Client: How does a nanobody grip a site where exposed strand backbone and hydrophobic side chains lie among charged residues? My target is a PqqD family protein.

Target sequence: MVSDPATIYPIRSEHVTWKALDGESVLLHLETGVYFSLNETGTAAWELFDGATPLAAVGEAICARFNVSAEQVRQDLFELTQTLQEEGLVEIHEDPATPPGTDRS

Starting nanobody: QVQLQESGGGLVQPGGSLRLSCAASGFTFGSYYSSWVRQAPGEGREWVSSILTSGGSTYYDDSVKGRFTIARDNVKNTLYLLMDSLKSDDTAVYYCTTDLYFRSGMSKFDVWGQGTQVTVSS

The two are predicted to dock like this:
């Protein structure tokens, strides 16, 4: 279901591990054994999916960092988040959560 | 039918070189994110190198950076891994993989080859 980006809080699944590769990332879903990759903008968004940052704020950070239009980011970020949820890589919460640990080494 | 077939593995001495090939059938590499992944006995899979489509951006794990080169030949529809300065730690089965569905900055690696064995021993 599509909700207001200011009211939804994506959080990375605890069943996913990942490794950064020069600004991109490779993800592994530990329960399904499926690998995924994210490009530079997808990786930047993924790193902000801490359950405490609403999707709208993630979009603003992407716009500032990659110098792309807000409309393009909103469209792409919505599609990315939906795809990640469908693959079990993120969960969508309607309230902010305590951020997960930020050190993933 | 979509398939990947690796070849070019073998036994080499430390410091040696190999070129792995991965031939695609049933699709073209063109627009797809393609990668080499290796697995040593008793260990999990380790991501080695990736290449984006015709744009040519390449990524390497730190353990192979400067020694391995990933390349793609779109005419032959083949992905390569050129391995130089091989070490015993590079011993593994090497798999070629690619996504079929690139969506909103994300790829899902649905297609895998059977792997080719690389053994580096003195």
């Amino acid at each position: 279901m599509v909700s207001d980006p200011a009211t939804i809080y994506p959080i990375r699944s605890e069943h996913v591990t990942w490794k950064a590769l020069d600004g991109e990332s490779v993800l592994l879903h530990l329960e399904t054994g499926v690998y995924f990759s994210l490009n530079e903008t997808g990786t930047a968004a993924w790193e902000l999916f801490d359950g405490a940052t609403p999707l709208a704020a993630v979009g603003e950070a992407i716009c500032a960092r990659f110098n792309v239009s807000a409309e393009q980011v909103r469209q792409d970020l919505f599609e990315l988040t939906q795809t990640l949820q469908e693959e079990g890589l993120v969960e969508i919460h309607e309230d902010p959560a305590t951020p997960p640990g930020t050190d993933r080494s | 039918q979509v398939q990947l077939q690796e070849s070019g593995g073998g036994l080499v001495q430390p410091g040696g070189s190999l070129r792995l090939s991965c031939a695609a059938s049933g699709f073209t590499f063109g627009s797809y994110y393609s990668s080499w992944v290796r697995q040593a006995p008793g260990e999990g899979r380790e991501w080695v190198s990736s290449i984006l489509t015709s744009g040519g951006s390449t990524y390497y794990d730190d353990s192979v950076k400067g020694r391995f080169t990933i390349a793609r030949d779109n005419v032959k529809n083949t992905l390569y891994l050129l391995m130089d300065s091989l070490k015993s730690d590079d011993t593994a089965v090497y798999y070629c993989t690619t996504d079929l569905y690139f969506r909103s900055g994300m790829s899902k690696f649905d297609v895998w080859g059977q792997g080719t064995q690389v053994t580096v021993s003195s």

Consultant: It has to satisfy the backbone, cover the nonpolar surface and accommodate the charges. In the starting model, binder CDR3 pairs with the target backbone from Tyr35 to Asn39 and reaches a neighbouring helix, while CDR1, CDR2 and the framework add contacts alongside. Numbering is sequential along each chain, without an antibody scheme. Every structure and binding verdict here comes from computation, not measurement.

Client: Is K108V predicted to improve on the starting design, our incumbent?

Consultant: No, it is a large predicted step backward. Binder Lys108, in CDR3, lies against target Val34 and Phe36 and forms a salt bridge with Glu87. Valine has neither the reach nor the charge, which may explain why the variant finds no reliable pose.

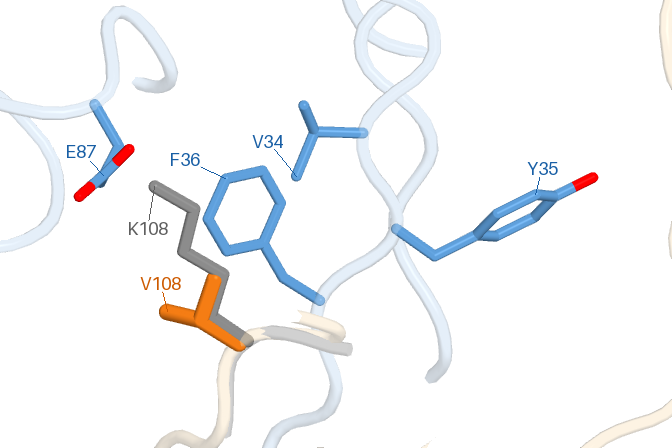
K108V is shown near target Val34, Phe36 and Glu87, with the old side chain gray, the new one orange and target residues blue. Throughout, dashed lines are the polar contacts of just the one model drawn; the description keeps to bonds found in a majority of the models.

Client: Estimate whether K108A improves, impairs or maintains binding.

Consultant: It is expected to impair it severely. No dependable complex emerges, and a methyl group presumably replaces neither lysine's packing nor its pairing with target Glu87.

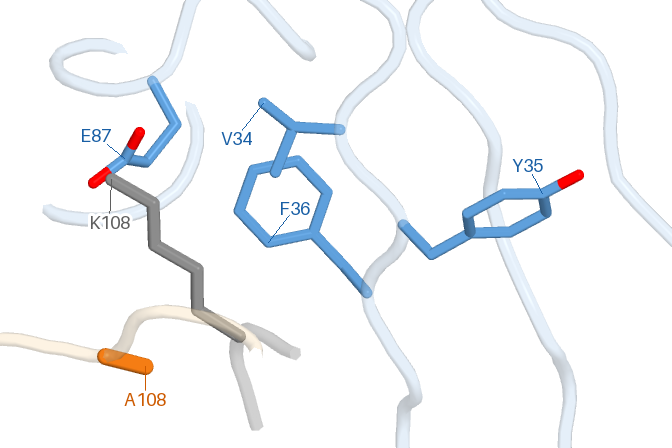
K108A is overlaid on the incumbent's pose beside target Val34, Phe36 and Glu87.

Client: Gain, loss or no change from M106P?

Consultant: A large predicted loss. Binder Met106, in CDR3, nestles between target strand residues Phe36 and Leu38 and helix residues Leu80, Thr83 and Leu84. The variant's placement is uncertain, but proline probably underfills this hydrophobic pocket and constrains the loop.

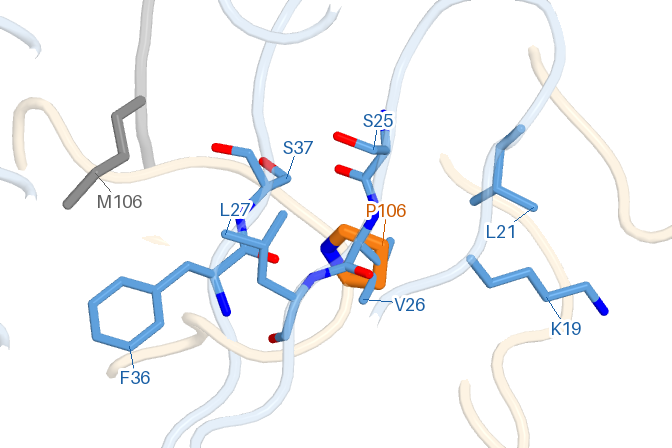
M106P is overlaid on the incumbent's pose, with target Leu21, Val26, Phe36 and Ser37 drawn.

Client: Is G105P predicted to beat the incumbent?

Consultant: No, it is computed to be far worse, with no trustworthy pose. Binder Gly105 makes a backbone hydrogen bond with target Asn39. Proline lacks an amide hydrogen and cannot adopt many of glycine's conformations, so it may disrupt that pairing.

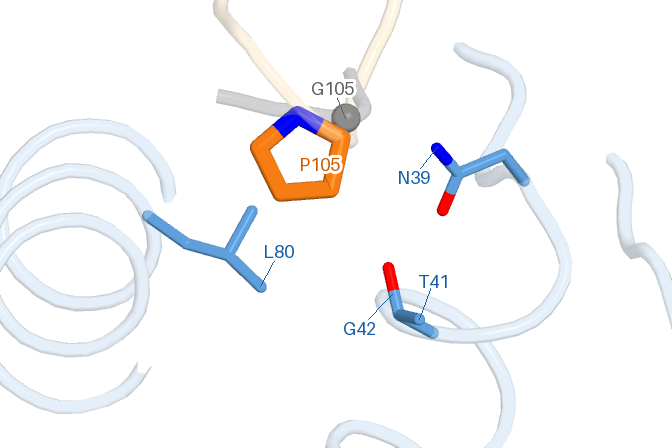
G105P appears with target Asn39, Thr41, Gly42 and Leu80.

Client: Would F109N improve, impair or maintain binding?

Consultant: The prediction is a severe impairment. Binder Phe109, in CDR3, pairs its backbone with target Tyr35 and rests against Tyr35, Phe36 and Ser37. Asparagine yields no settled complex, plausibly because a small polar amide covers this surface poorly.

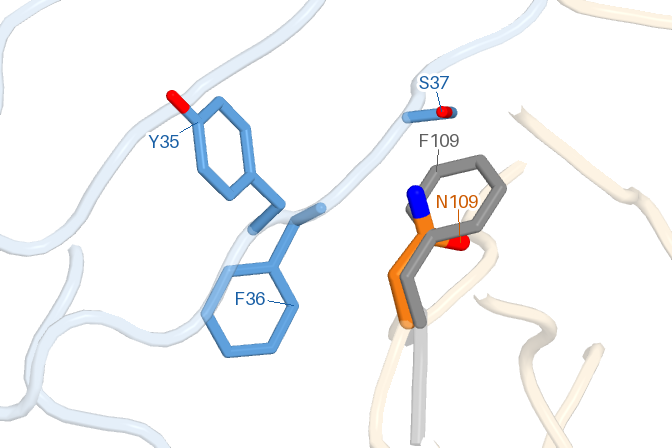
F109N is shown beside target Tyr35, Phe36 and Ser37.

Client: Gain, loss or no change from Y33R?

Consultant: A predicted loss. Binder Tyr33, in CDR1, hydrogen-bonds to target Glu24 and touches Ser37. Arginine might seem a natural partner for glutamate, but the variant cannot be placed reliably, so nothing supports a new salt bridge.

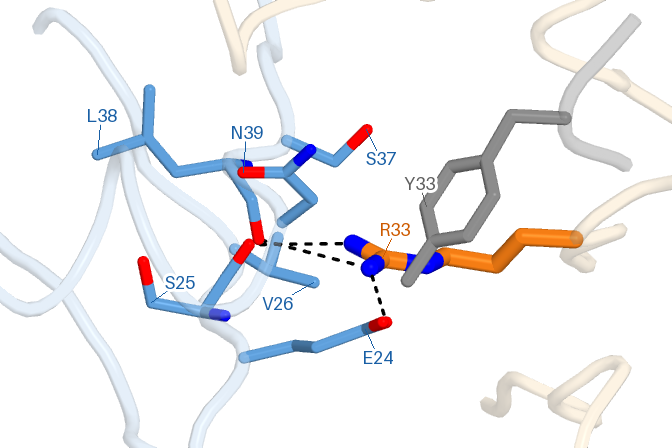
Y33R appears near target Glu24, Val26, Ser37 and Asn39.

Client: Is S107R expected to be an improvement?

Consultant: No, it is a predicted step backward. Binder Ser107 pairs backbone to backbone with target Ser37. Arginine's position is unresolved, though its bulk may be hard to fit where the chains run so close.

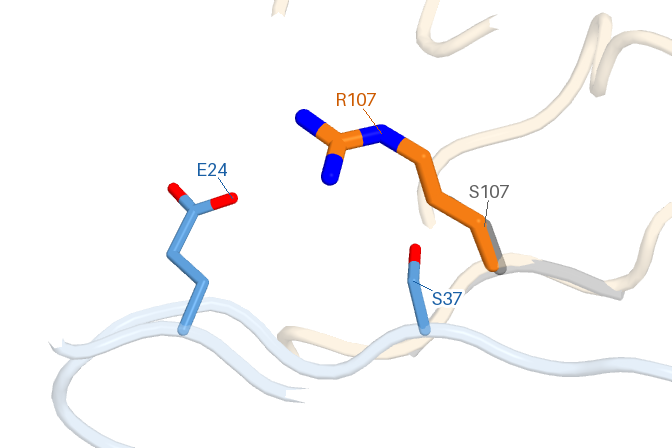
S107R is shown with target Glu24 and Ser37.

Client: Estimate the effect of F109K on binding.

Consultant: It is expected to impair it greatly, and no clear pose results. Lysine puts a flexible, charged chain where a flat ring meets target Tyr35 and Phe36, and burying that charge would probably be costly.

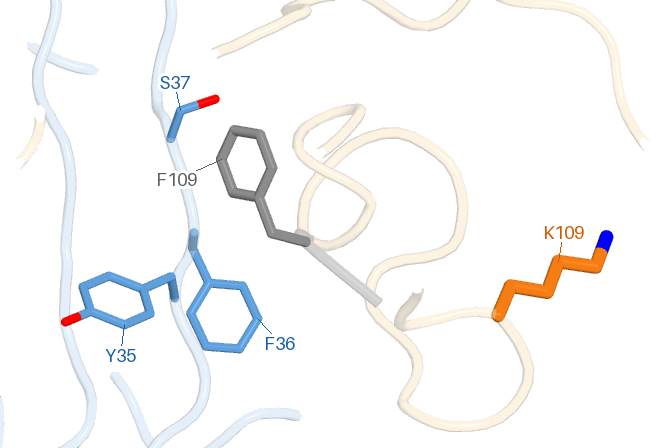
F109K is overlaid on the incumbent's pose beside target Tyr35, Phe36 and Ser37.

Client: Gain, loss or no change from S104V?

Consultant: A large computed loss. Binder Ser104, in CDR3, hydrogen-bonds to Glu79 on the target helix and sits against it and Leu80. Valine removes the hydroxyl and adds a branch, and either change could account for the lack of a convincing complex.

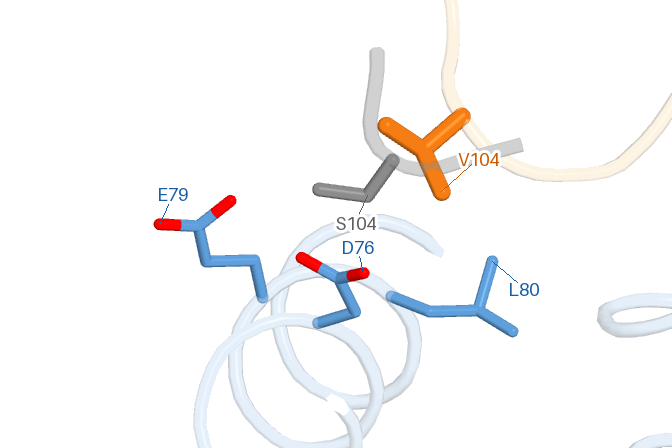
S104V is overlaid on the incumbent's pose near target Asp76, Glu79 and Leu80.

Client: Does F109G come out ahead of the incumbent?

Consultant: No, it is predicted to fall far behind, with its docking uncertain. Glycine could in principle keep the backbone bond to target Tyr35, but it gives up all the ring's packing and may loosen the loop.

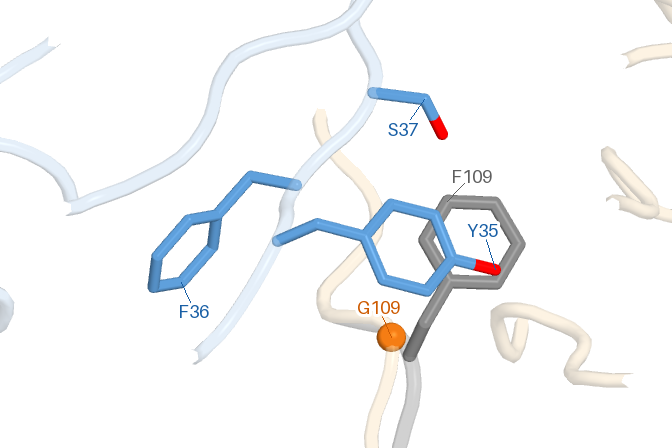
F109G appears with target Tyr35, Phe36 and Ser37.

Client: Should Y33S improve, impair or maintain binding?

Consultant: It is expected to impair it. The model offers no firm pose, but serine is probably too short to reproduce tyrosine's contacts with target Glu24 and Ser37.

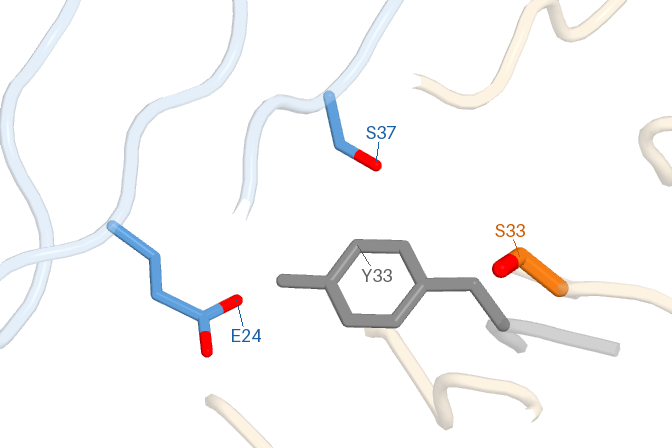
Y33S is shown beside target Glu24 and Ser37.

Client: Gain, loss or no change from F109L?

Consultant: A predicted loss, though milder than with asparagine, lysine or glycine. The pose is again unreliable. The ordering suggests that hydrophobic bulk helps against target Tyr35 and Phe36, and that an aromatic ring fits better still.

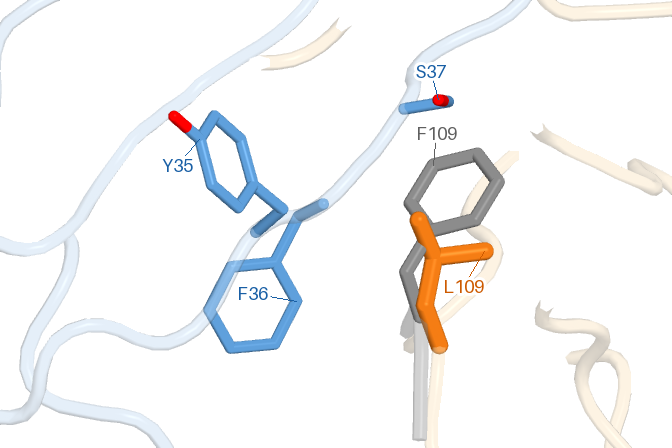
F109L is drawn near target Tyr35, Phe36 and Ser37.

Client: Is K108F predicted to be an improvement?

Consultant: No, it is a large modelled setback, without a credible pose. Phenylalanine offers ample nonpolar surface for target Val34 and Phe36 but no charge for Glu87. Together with valine and alanine, it suggests that the positive charge matters.

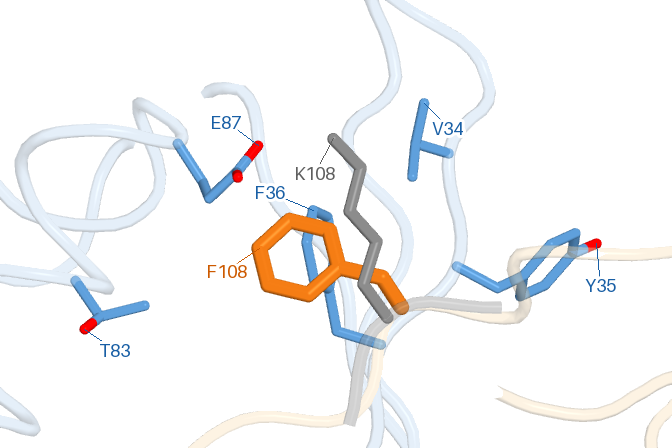
K108F is overlaid on the incumbent's pose near target Val34, Phe36, Thr83 and Glu87.

Client: Estimate how M106N affects binding.

Consultant: It is predicted to impair it severely. The variant has no well-defined placement, and a short polar amide seems a poor replacement for methionine among target Phe36, Leu80 and Leu84.

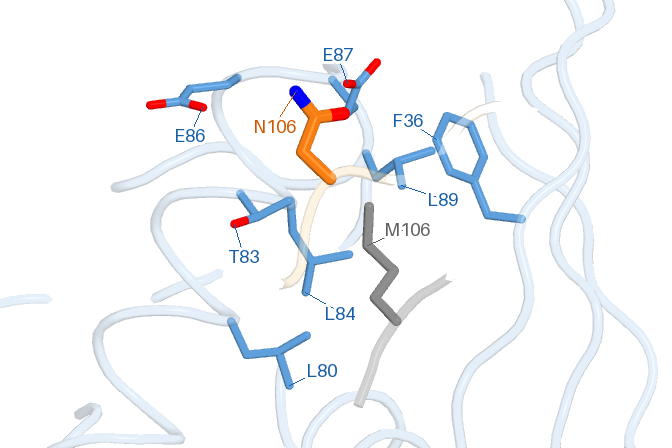
M106N is overlaid on the incumbent's pose beside target Phe36, Leu80, Thr83 and Leu84.

Client: Gain, loss or no change from S107D?

Consultant: A large predicted loss, leaving the complex unresolved. Aspartate may bring a poorly solvated charge next to the backbone pairing with target Ser37. Since arginine also loses, the position appears to prefer something small and neutral.

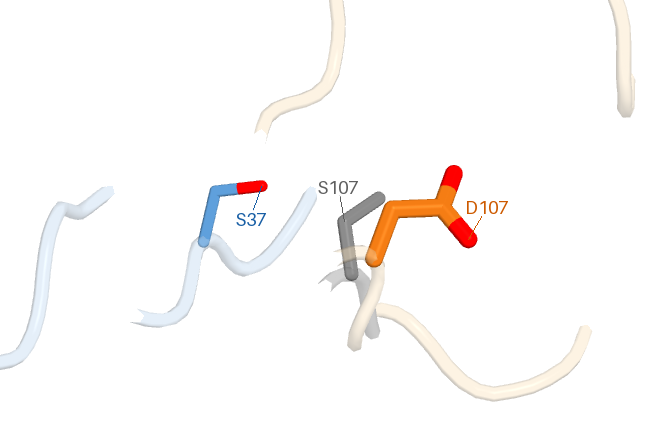
S107D is shown next to target Ser37.

Client: Is M106T expected to outdo the incumbent?

Consultant: No, it is predicted to be much worse, with no secure pose. Threonine branches close to the backbone and probably cannot reach into the pocket between the target's strand and helix. Like proline and asparagine, it lacks methionine's long nonpolar chain.

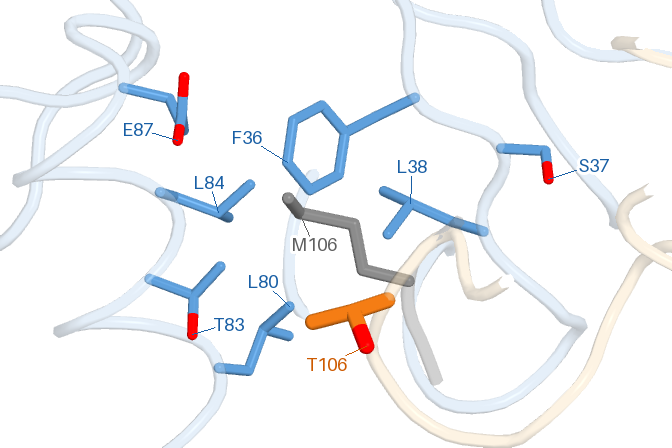
M106T appears among target Phe36, Leu38, Leu80, Thr83 and Leu84.

Client: Would L100T improve, impair or maintain binding?

Consultant: It is predicted to improve it, and this variant becomes the incumbent. Neither leucine nor threonine at binder position 100, in CDR3, touches the target consistently, so contacts do not explain the gain. An effect on loop shape is possible.

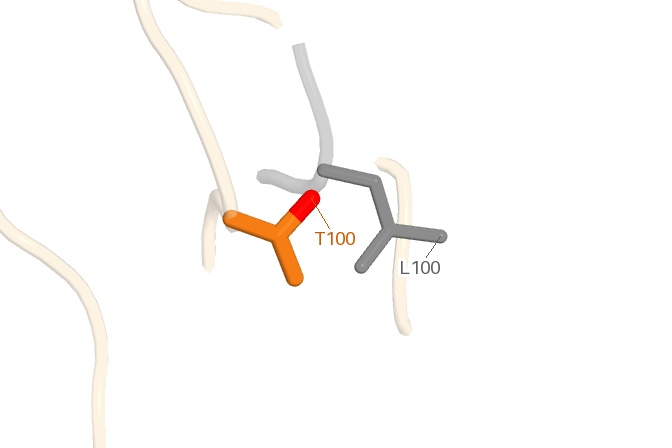
L100T is shown with no target residue close enough to draw.

Client: Gain, loss or no change from K108R, added to L100T?

Consultant: A predicted loss, so lysine stays. Arginine keeps the packing against target Val34 and Phe36 and the salt bridge with Glu87, but binder Ser107 loses a hydrogen bond to target Ser37. The larger guanidinium group may shift its neighbour, which would mean that shape matters as well as charge.

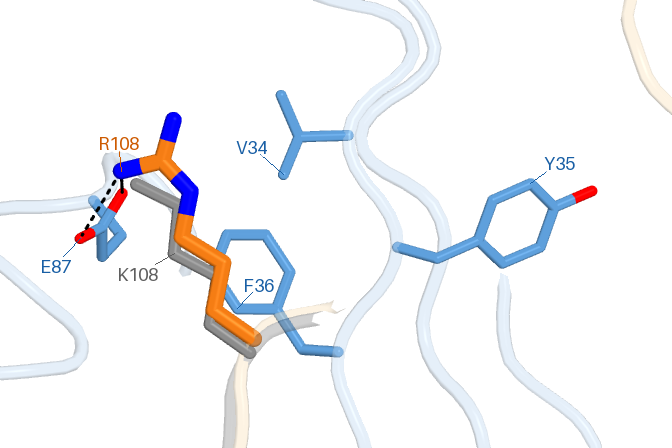
K108R is drawn beside target Val34, Phe36 and Glu87.

Client: Is Y33M predicted to improve on the L100T incumbent?

Consultant: Yes, it is a large predicted improvement, and it is carried forward. Binder Met33 gives up tyrosine's hydrogen bond to target Glu24, keeps the contact with Ser37 and reaches Leu21. Binder Phe109 also regains the contact with target Phe36 seen in the starting design. A flexible nonpolar chain seems to suit this patch in a way that charged arginine and short serine do not, although those substitutions are judged without L100T.

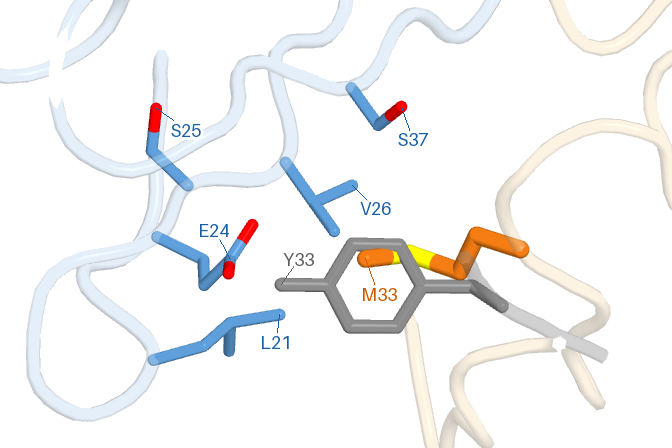
Y33M appears with target Leu21, Glu24, Val26 and Ser37.

Client: Which design is best overall?

Consultant: The one carrying L100T and Y33M, which is predicted to bind far better than the start and has a confidently modelled interface. In it, target Glu24 takes a hydrogen bond from binder Tyr32.

Final sequence: QVQLQESGGGLVQPGGSLRLSCAASGFTFGSYMSSWVRQAPGEGREWVSSILTSGGSTYYDDSVKGRFTIARDNVKNTLYLLMDSLKSDDTAVYYCTTDTYFRSGMSKFDVWGQGTQVTVSS

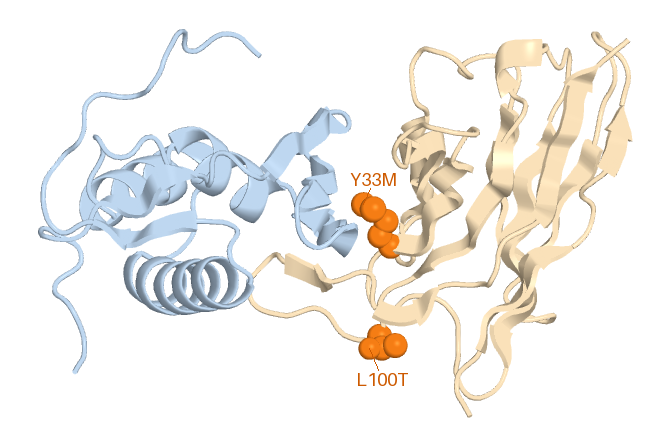
The whole final complex shows the target in pale blue and the binder in pale orange, with the Y33M and L100T side chains as orange spheres.

Client: What does this target want from a binder?

Consultant: The predictions favor a CDR3 whose Gly105, Ser107 and Phe109 pair with the backbone of target Asn39, Ser37 and Tyr35. Along that loop they favor a small hydroxyl side chain at 104 for target Glu79, glycine at 105, and a long nonpolar chain at 106 for the pocket between strand and helix. They also prefer a small neutral residue at 107, lysine at 108 for target Glu87, and an aromatic ring at 109.

Elsewhere on the binder, they favor methionine at 33, against target Leu21, and threonine at 100, for reasons that remain unclear. Binder Val37, Arg45 and Trp112 surround target Tyr35, binder Trp47 and Tyr59 cover target Leu21, and binder Asp61 pairs with target Lys19, though no variant tests these positions.

The predictions argue against proline at 105 or 106, valine at 104, shorter side chains at 106, charge at 107, losing the ring at 109, and arginine or serine at 33. At 108 they strongly disfavor neutral replacements, and even arginine falls short of lysine.